# Substitutions in a minibinder against a Bacteroidota DNA repair protein

Target, a DNA repair protein from Bacteroidota (possibly one domain): MENSFYQLAEIEISYKPKFKSVERPQIDSANKAYQVLINNWDLNKIELVEEFKIILLNRRNRVLGIVNISQGGMSGTIADPKIIFAVALKACASGIILSHSHPSGESSPSEADIKLTRKLTEAGKLLDLQILDHIIVCSDGYYSFMDEGMI

Starting minibinder: SSFDDDLDDFVVEILARMLIRYARRTADSGESDEEKAEKIMFLIFLFFKGDDDEPTESEIESGRRIAYLVLSGEANPEEIKEALREFANN

Predicted starting complex, target first:
């Protein structure tokens, strides 16, 4: 019950730690983050449905879990900031990696992606919940906001 | 429903705690109270208002009132939570 998350209309939120604390992967690069994400992504849906997920990290950048924030359906709302930060705080995370898939295979961020990333990054600074990166995930590659200097 | 009420209470609790922590952490930062209030208002609007909607004059006044309540150091956490609940119900 304590780790249960709400399901809203066309948005499904779940928190499911995949790792024991001893074997939690440490994220030290965008490529490492992408590997963790793609290995935990439903590849049957990656080319069909836009999904928004976050990686929750501890102070040593080890993965606490991967959380599904939303999937396609509600136009104009891909990710709800209050849910992202509430989940991160409930999990006692100190860092967050944002991610979402582009079913088209085009990894470039949209203007909406850029705008959301800026807001979440600024809020994270104020809340001492660092947004470390935003990874756009495609079946054959990724875009990293941090690697491209957008964070 | 009780599910929606639980989420709202959780969000209010977390935001109140974080605003108090922010005010405490920045007490000696050199920033003006106006600068801090703007950042607190940004967080309040991020949590409770739509992304692309301009806040109304009433929402701005309410958000500013809450921000200065937090910065005053005189409000206990329950007072801040109640003010946030009232804001969220607008």
């Amino acid at each position: 019950m304590e780790n249960s998350f709400y399901q809203l209309a066309e948005i499904e939120i779940s928190y499911k730690p995949k790792f024991k604390s001893v074997e939690r992967p440490q994220i030290d690069s965008a490529n490492k983050a992408y590997q963790v994400l793609i290995n935990n992504w439903d590849l049957n849906k990656i080319e069909l449905v836009e999904e928004f997920k976050i990686i929750l990290l501890n102070r040593r950048n080890r993965v606490l879990g991967i959380v599904n924030i939303s999937q396609g359906g509600m136009s104009g709302t891909i990710a709800d900031p209050k849910i992202i930060f509430a989940v991160a705080l409930k999990a006692c995370a100190s860092g967050i990696i944002l991610s979402h898939s582009h079913p088209s295979g085009e990894s470039s961020p949209s203007e909406a992606d850029i705008k959301l990333t800026r807001k979440l990054t600024e809020a994270g600074k104020l809340l001492d919940l660092q947004i470390l990166d935003h990874i756009i995930v495609c079946s054959d590659g990724y875009y990293s906001f941090m690697d491209e200097g957008m964070i | 429903s009780s599910f929606d009420d639980d989420l709202d209470d959780f969000v209010v609790e977390i935001l109140a705690r974080m605003l108090i922590r922010y005010a405490r952490r920045t007490a000696d930062s050199g920033e003006s109270d106006e600068e801090k209030a703007e950042k607190i208002m940004f967080l309040i609007f991020l949590f409770f208002k739509g992304d692309d909607d301009e806040p109304t004059e009433s929402e701005i006044e309410s958000g500013r009132r809450i921000a200065y309540l937090v910065l005053s150091g005189e409000a206990n956490p329950e007072e801040i939570k109640e003010a946030l609940r009232e804001f969220a119900n607008n």

All structures and binding effects described here were computed, and none is an experimental result.

## 1. R25L+L46N+D51Y+D52W

The R25L+L46N+D51Y+D52W variant was predicted to bind far worse than the starting design, which was retained. Originally, R25 in binder helix 1 hydrogen-bonded to the backbone of target L126, and L46 in helix 2 packed against target P81 and K119. In the binder's following loop, D51 formed a salt bridge and backbone hydrogen bond with target K119, while D52 grazed target K115. The variant could not be placed reliably, perhaps because it lost charged and nonpolar contacts together.

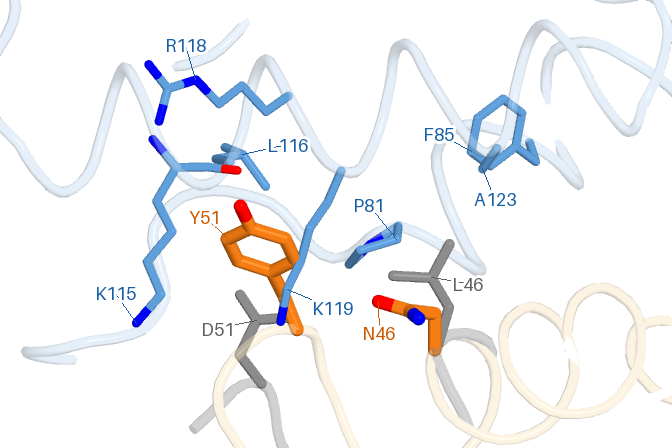
D51Y and L46N overlaid on the earlier pose near target P81, K115 and K119, with old side chains gray, new ones orange and target residues blue. The close-ups each come from a single predicted structure, whose polar contacts are dashed; some don't hold up in repeat predictions, and the text doesn't count them.

## 2. D4S

The modelled complex with D4S was about as tight as the starting one. Neither aspartate nor serine at this binder loop position made steady target contact, and the substitution was not kept.

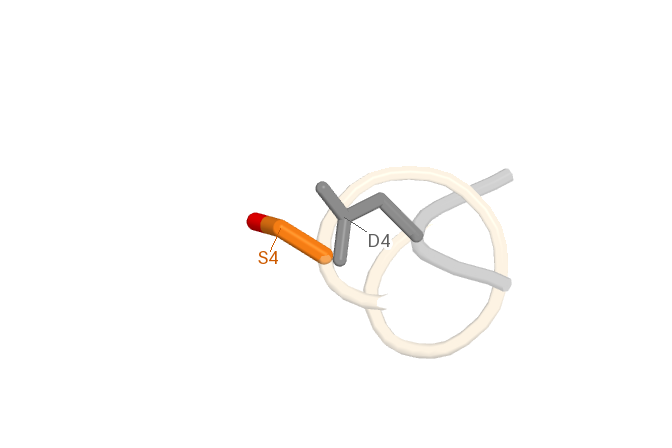
D4S, with no target residue close enough to draw.

## 3. F3Y+D4S+L7F+D8M

F3Y+D4S+L7F+D8M raised predicted affinity, giving the best design so far. The pose shifted: binder F3 had rested against target Y6, whereas Y3 hydrogen-bonded to target D80, presumably through its hydroxyl, and packed against K82 and I83. Binder positions 7 and 8 in helix 1 had lacked steady contacts, but F7 now brushed target I83 and A86, and M8 lay against K82. Since D4S alone was neutral, the gain probably arose among the other substitutions.

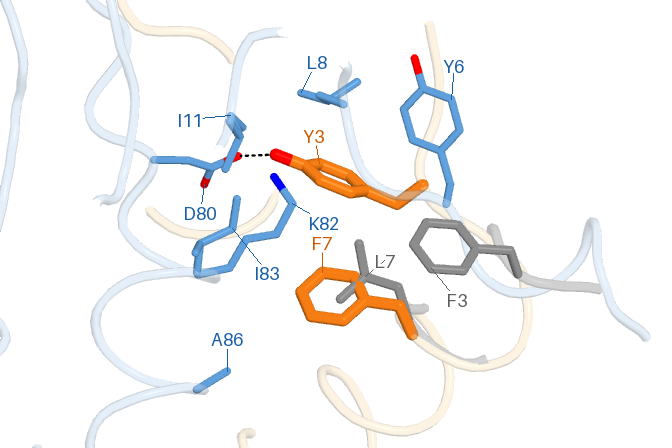
F3Y and L7F near target D80, K82, I83 and A86, with the old binder overlaid on the new pose.

## 4. V11T+I14V+F47M

V11T+I14V+F47M looked like a far weaker binder in prediction than the best design so far and was discarded. Binder T11 still touched target K82, but V14 moved from target L89 to K82 and A86. In binder helix 2, M47 met target P81 and K82 without the phenyl ring's contacts to F85 and L127. The shifted pose brought binder M18 to target F85 and R25 to the K125 backbone, but detached Y3. Reduced hydrophobic bulk may have contributed.

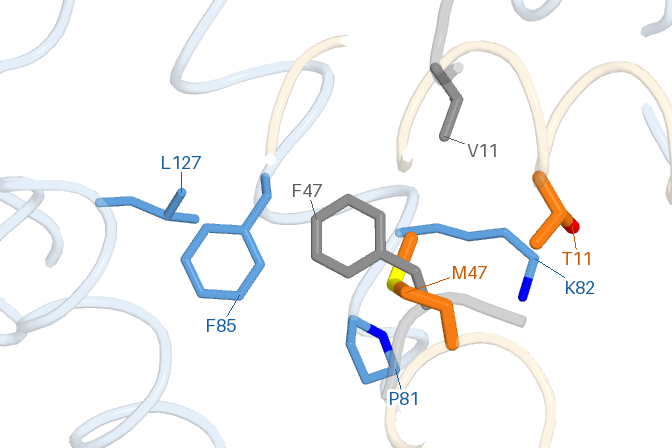
F47M and V11T beside target P81, K82, F85 and L127.

## 5. D28N

The complex bearing D28N was expected to be about as stable as that of the best design so far. This binder loop position had no steady target contact with or without its charge, and D28 was retained.

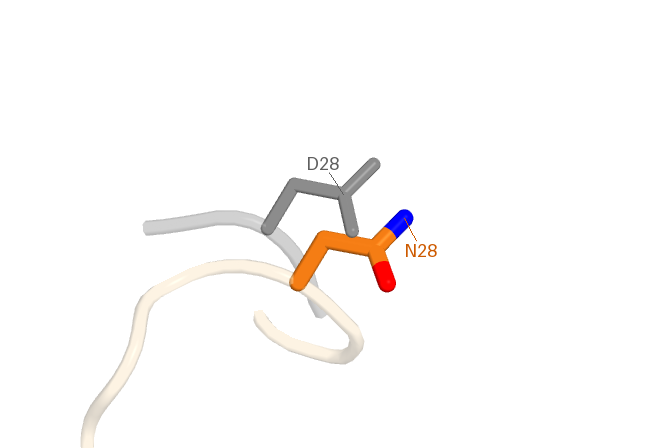
D28N, with no target residue within drawing range.

## 6. D6H

D6H left predicted affinity essentially unchanged and was not adopted. Neither side chain at this position in binder helix 1 engaged the target consistently.

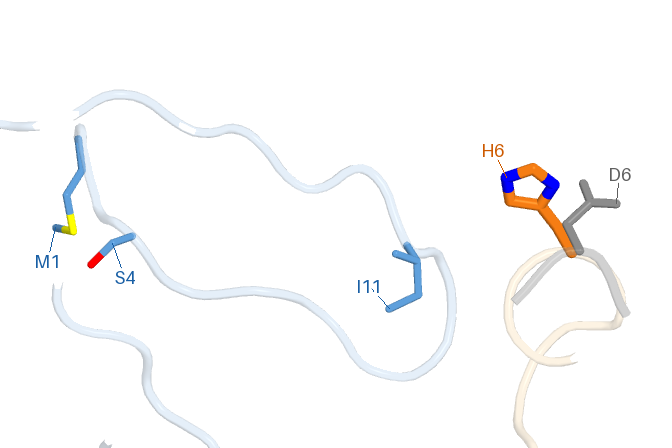
D6H near target M1, S4 and I11.

## 7. Y3W+R25W+F42R

The Y3W+R25W+F42R variant was modelled as a much poorer binder than the best design so far and was dropped. No dependable pose emerged. The tryptophans replaced the binder's hydrogen-bond partners for target D80 and the L126 backbone. Binder F42 in helix 2 had packed against target K119, E122, A123 and L126, where a charged arginine may be a poor replacement for a broad nonpolar ring.

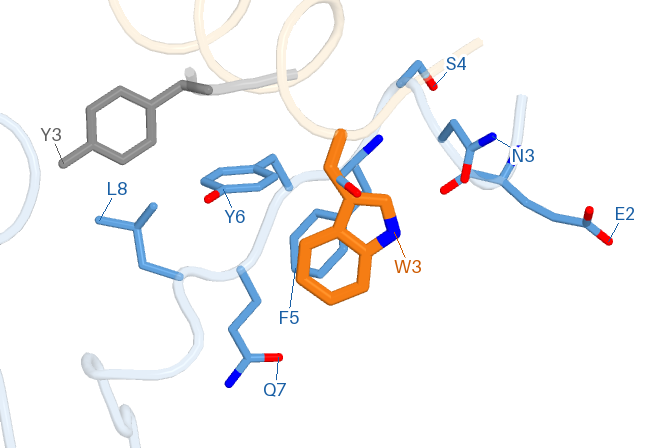
Y3W overlaid on the earlier pose, near target F5, Y6 and L8.

## 8. S2V+S4V+F10A+L43I

With S2V+S4V+F10A+L43I, the predicted complex was looser than that of the best design so far, which stood. Binder loop positions 2 and 4 remained unengaged, and I43 in helix 2 preserved leucine's contacts with target A123, L126 and L127. Binder F10 had covered target A86, whereas the small A10 met target F5 in a shifted pose. Binder I14 gained target A86 and K90, but Y3 lost its contacts, so the rearrangement may have been costly.

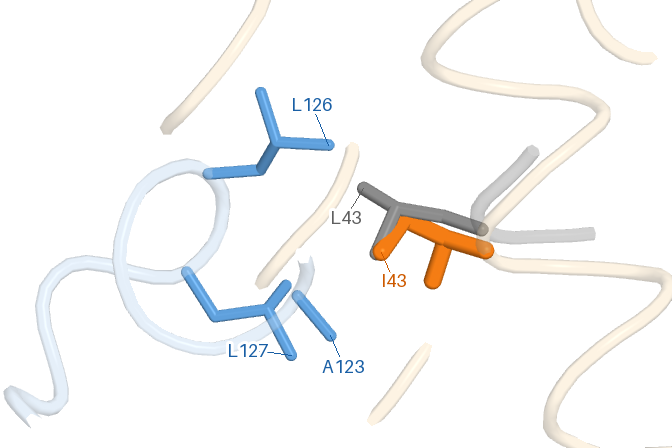
L43I against target A123, L126 and L127.

## 9. S4A+F7M+V11F+I14M

S4A+F7M+V11F+I14M made the binder neither more nor less adhesive in the model and was not kept. Binder position 4 stayed free, M7 lost the light contacts of F7, and M14 exchanged target L89 for A86. The shifted pose again detached Y3. However, the larger binder F11 extended from target K82 to I83 and A86, and M18 gained target F85, which may have compensated.

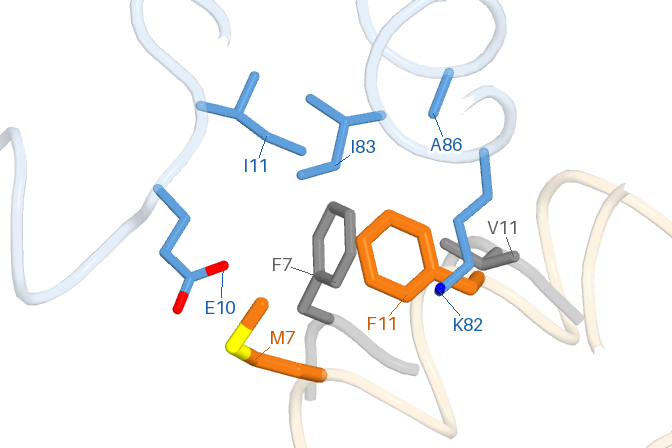
V11F and F7M near target K82, I83 and A86.

## 10. M18Q

The M18Q variant was predicted to bind better and became the best design so far. Like methionine, glutamine in binder helix 1 packed against target L89 and L127, plausibly through its methylene groups. Binder F7 gained target L8, while Y22 lost target L126. These contacts did not clearly explain the improvement.

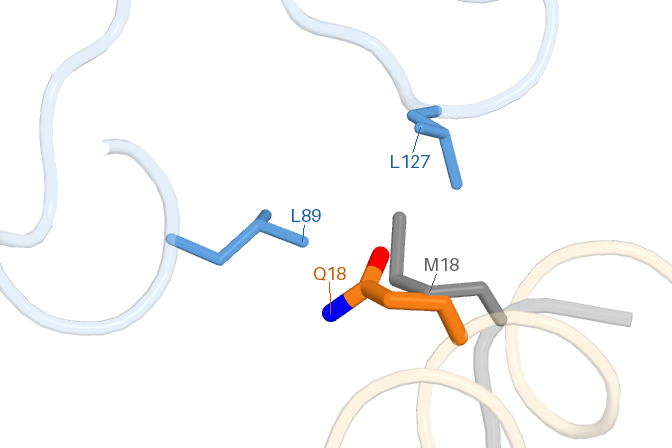
M18Q beside target L89 and L127.

## 11. F7N+M8L+L46I

The complex with F7N+M8L+L46I was computed to be far looser than that of the best design so far, and the variant was rejected. Binder F7 had packed against target L8 and I83, but the small, polar N7 only skimmed target L8. M8L removed the contact with target K82, and binder Y3 lost target D80 and I83. Binder I46 kept target P81 and added K119, suggesting that the damage lay mainly near the binder's N-terminus.

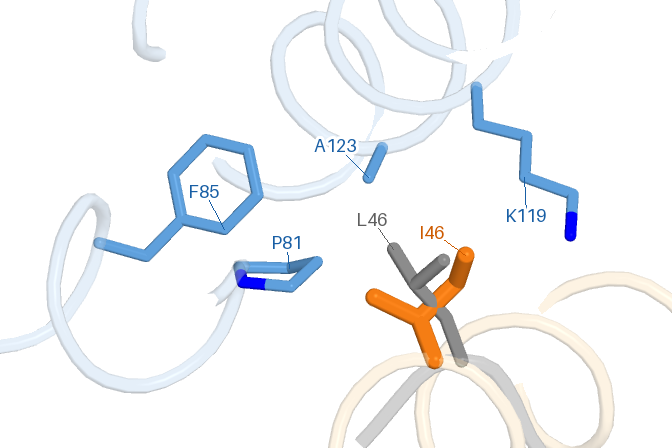
L46I among target P81, F85, K119 and A123.

## 12. S2T+S4G+F7Y+R25G

S2T+S4G+F7Y+R25G lowered predicted affinity relative to the best design so far and was not carried forward. Binder positions 2 and 4 lost marginal contacts with target E10 and A9, respectively. Binder Y7 kept target I83 but not L8, and Y3 disengaged. R25G removed the hydrogen bond to the target L126 backbone, and glycine may also have destabilized helix 1.

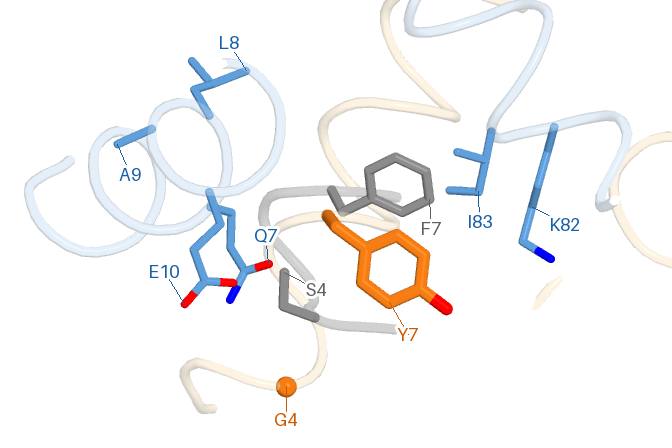
F7Y and S4G near target L8, A9 and I83.

## 13. K39N

In prediction, K39N looked neither better nor worse than the best design so far, which was retained. Both side chains in binder helix 2 touched target L126, suggesting that this contact did not require lysine's charge or length.

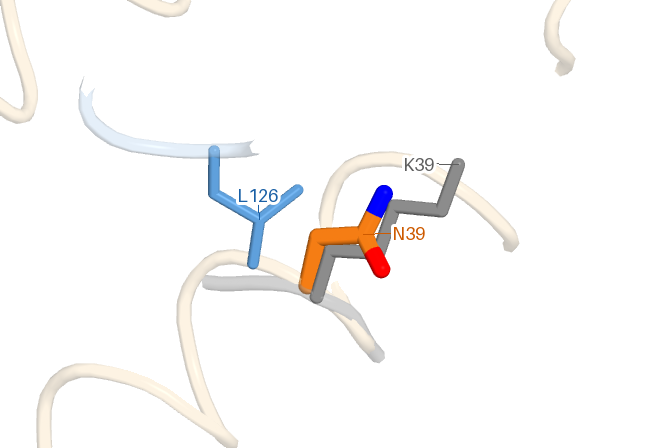
K39N beside target L126.

## 14. F10L+I14L+K39N

The modelled complex bearing F10L+I14L+K39N was tighter, making this variant the best design so far. Binder L10 kept target K90 but gave up A86, while L14 extended from target L89 to A86 and K90. Binder N39 remained against target L126, and Y22 regained that contact. Because K39N alone was neutral, the leucines probably supplied the gain, perhaps by fitting the target helix better as a pair.

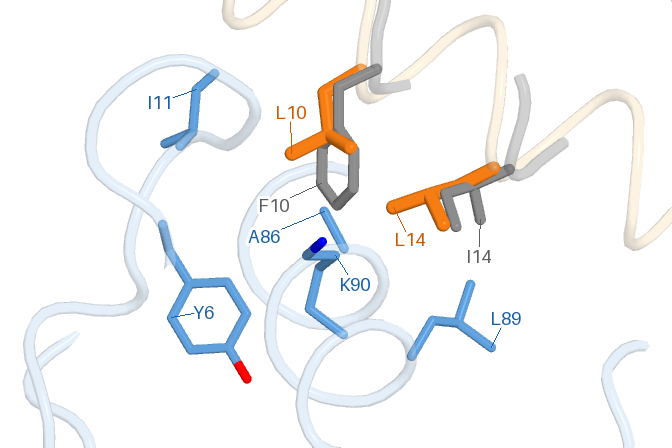
F10L and I14L against target A86, L89 and K90.

## 15. Y3M+L10Y+V11W+L43I

Y3M+L10Y+V11W+L43I sharply reduced predicted affinity relative to the best design so far and was discarded. Binder M3, lacking a hydroxyl, lost target D80 and I83 and kept only K82. Binder Y10 moved from target K90 to F5, while I43 preserved its contacts. Binder W11 added target F85 and A86, F7 gained K82 and F47 gained P81, but binder M8 lost target K82 and Q18 lost L127. The added bulk may have disturbed neighboring packing.

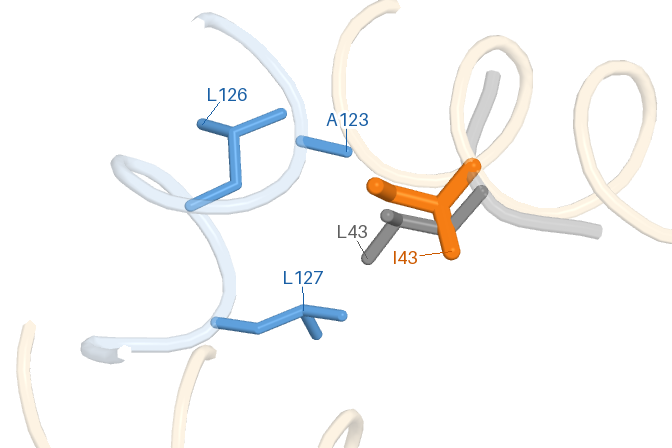
L43I beside target A123, L126 and L127.

## The final design and what the target favors

The best design overall came from variant 14 and carried F3Y+D4S+L7F+D8M+F10L+I14L+M18Q+K39N. It was predicted to bind far better than the starting design, with a confidently modelled interface.

Final sequence: SSYSDDFMDLVVELLARQLIRYARRTADSGESDEEKAENIMFLIFLFFKGDDDEPTESEIESGRRIAYLVLSGEANPEEIKEALREFANN

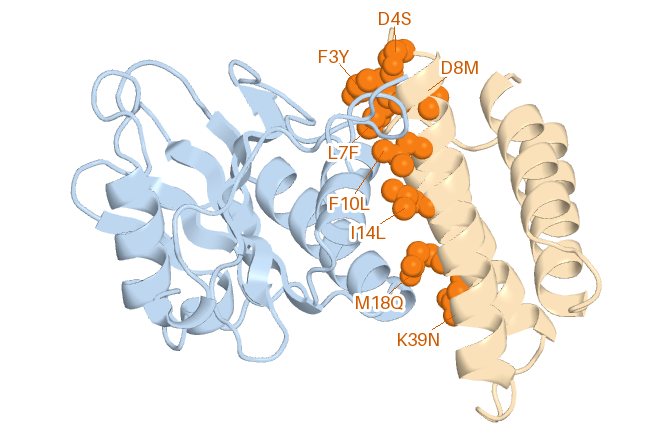
The final complex, with the target pale blue, the binder pale orange and side chains differing from the start as orange spheres.

The predictions favor nonpolar coverage of two helical stretches of the target. Binder F7, M8, L10, V11 and L14 covered the stretch from K82 to K90, and F42 and L43 the stretch from K119 to L127. Binder L46 and F47 spanned both, as did Q18, where glutamine outperformed methionine.

Polar contacts complemented this packing: binder Y3 with target D80, R25 with the L126 backbone, and D51 with K119. Predicted binding fell in every variant that replaced one of these residues, although variant 9 tolerated losing the Y3 contacts. Binder positions 4, 6, 28 and 39 accepted the polar replacements tested singly.

The models argue against removing these polar partners, placing polar or charged side chains at binder positions 7, 42 and 46, shrinking F47, or crowding positions 10 and 11 with large rings together. These cautions came from combined substitutions, so the individual costs remain uncertain.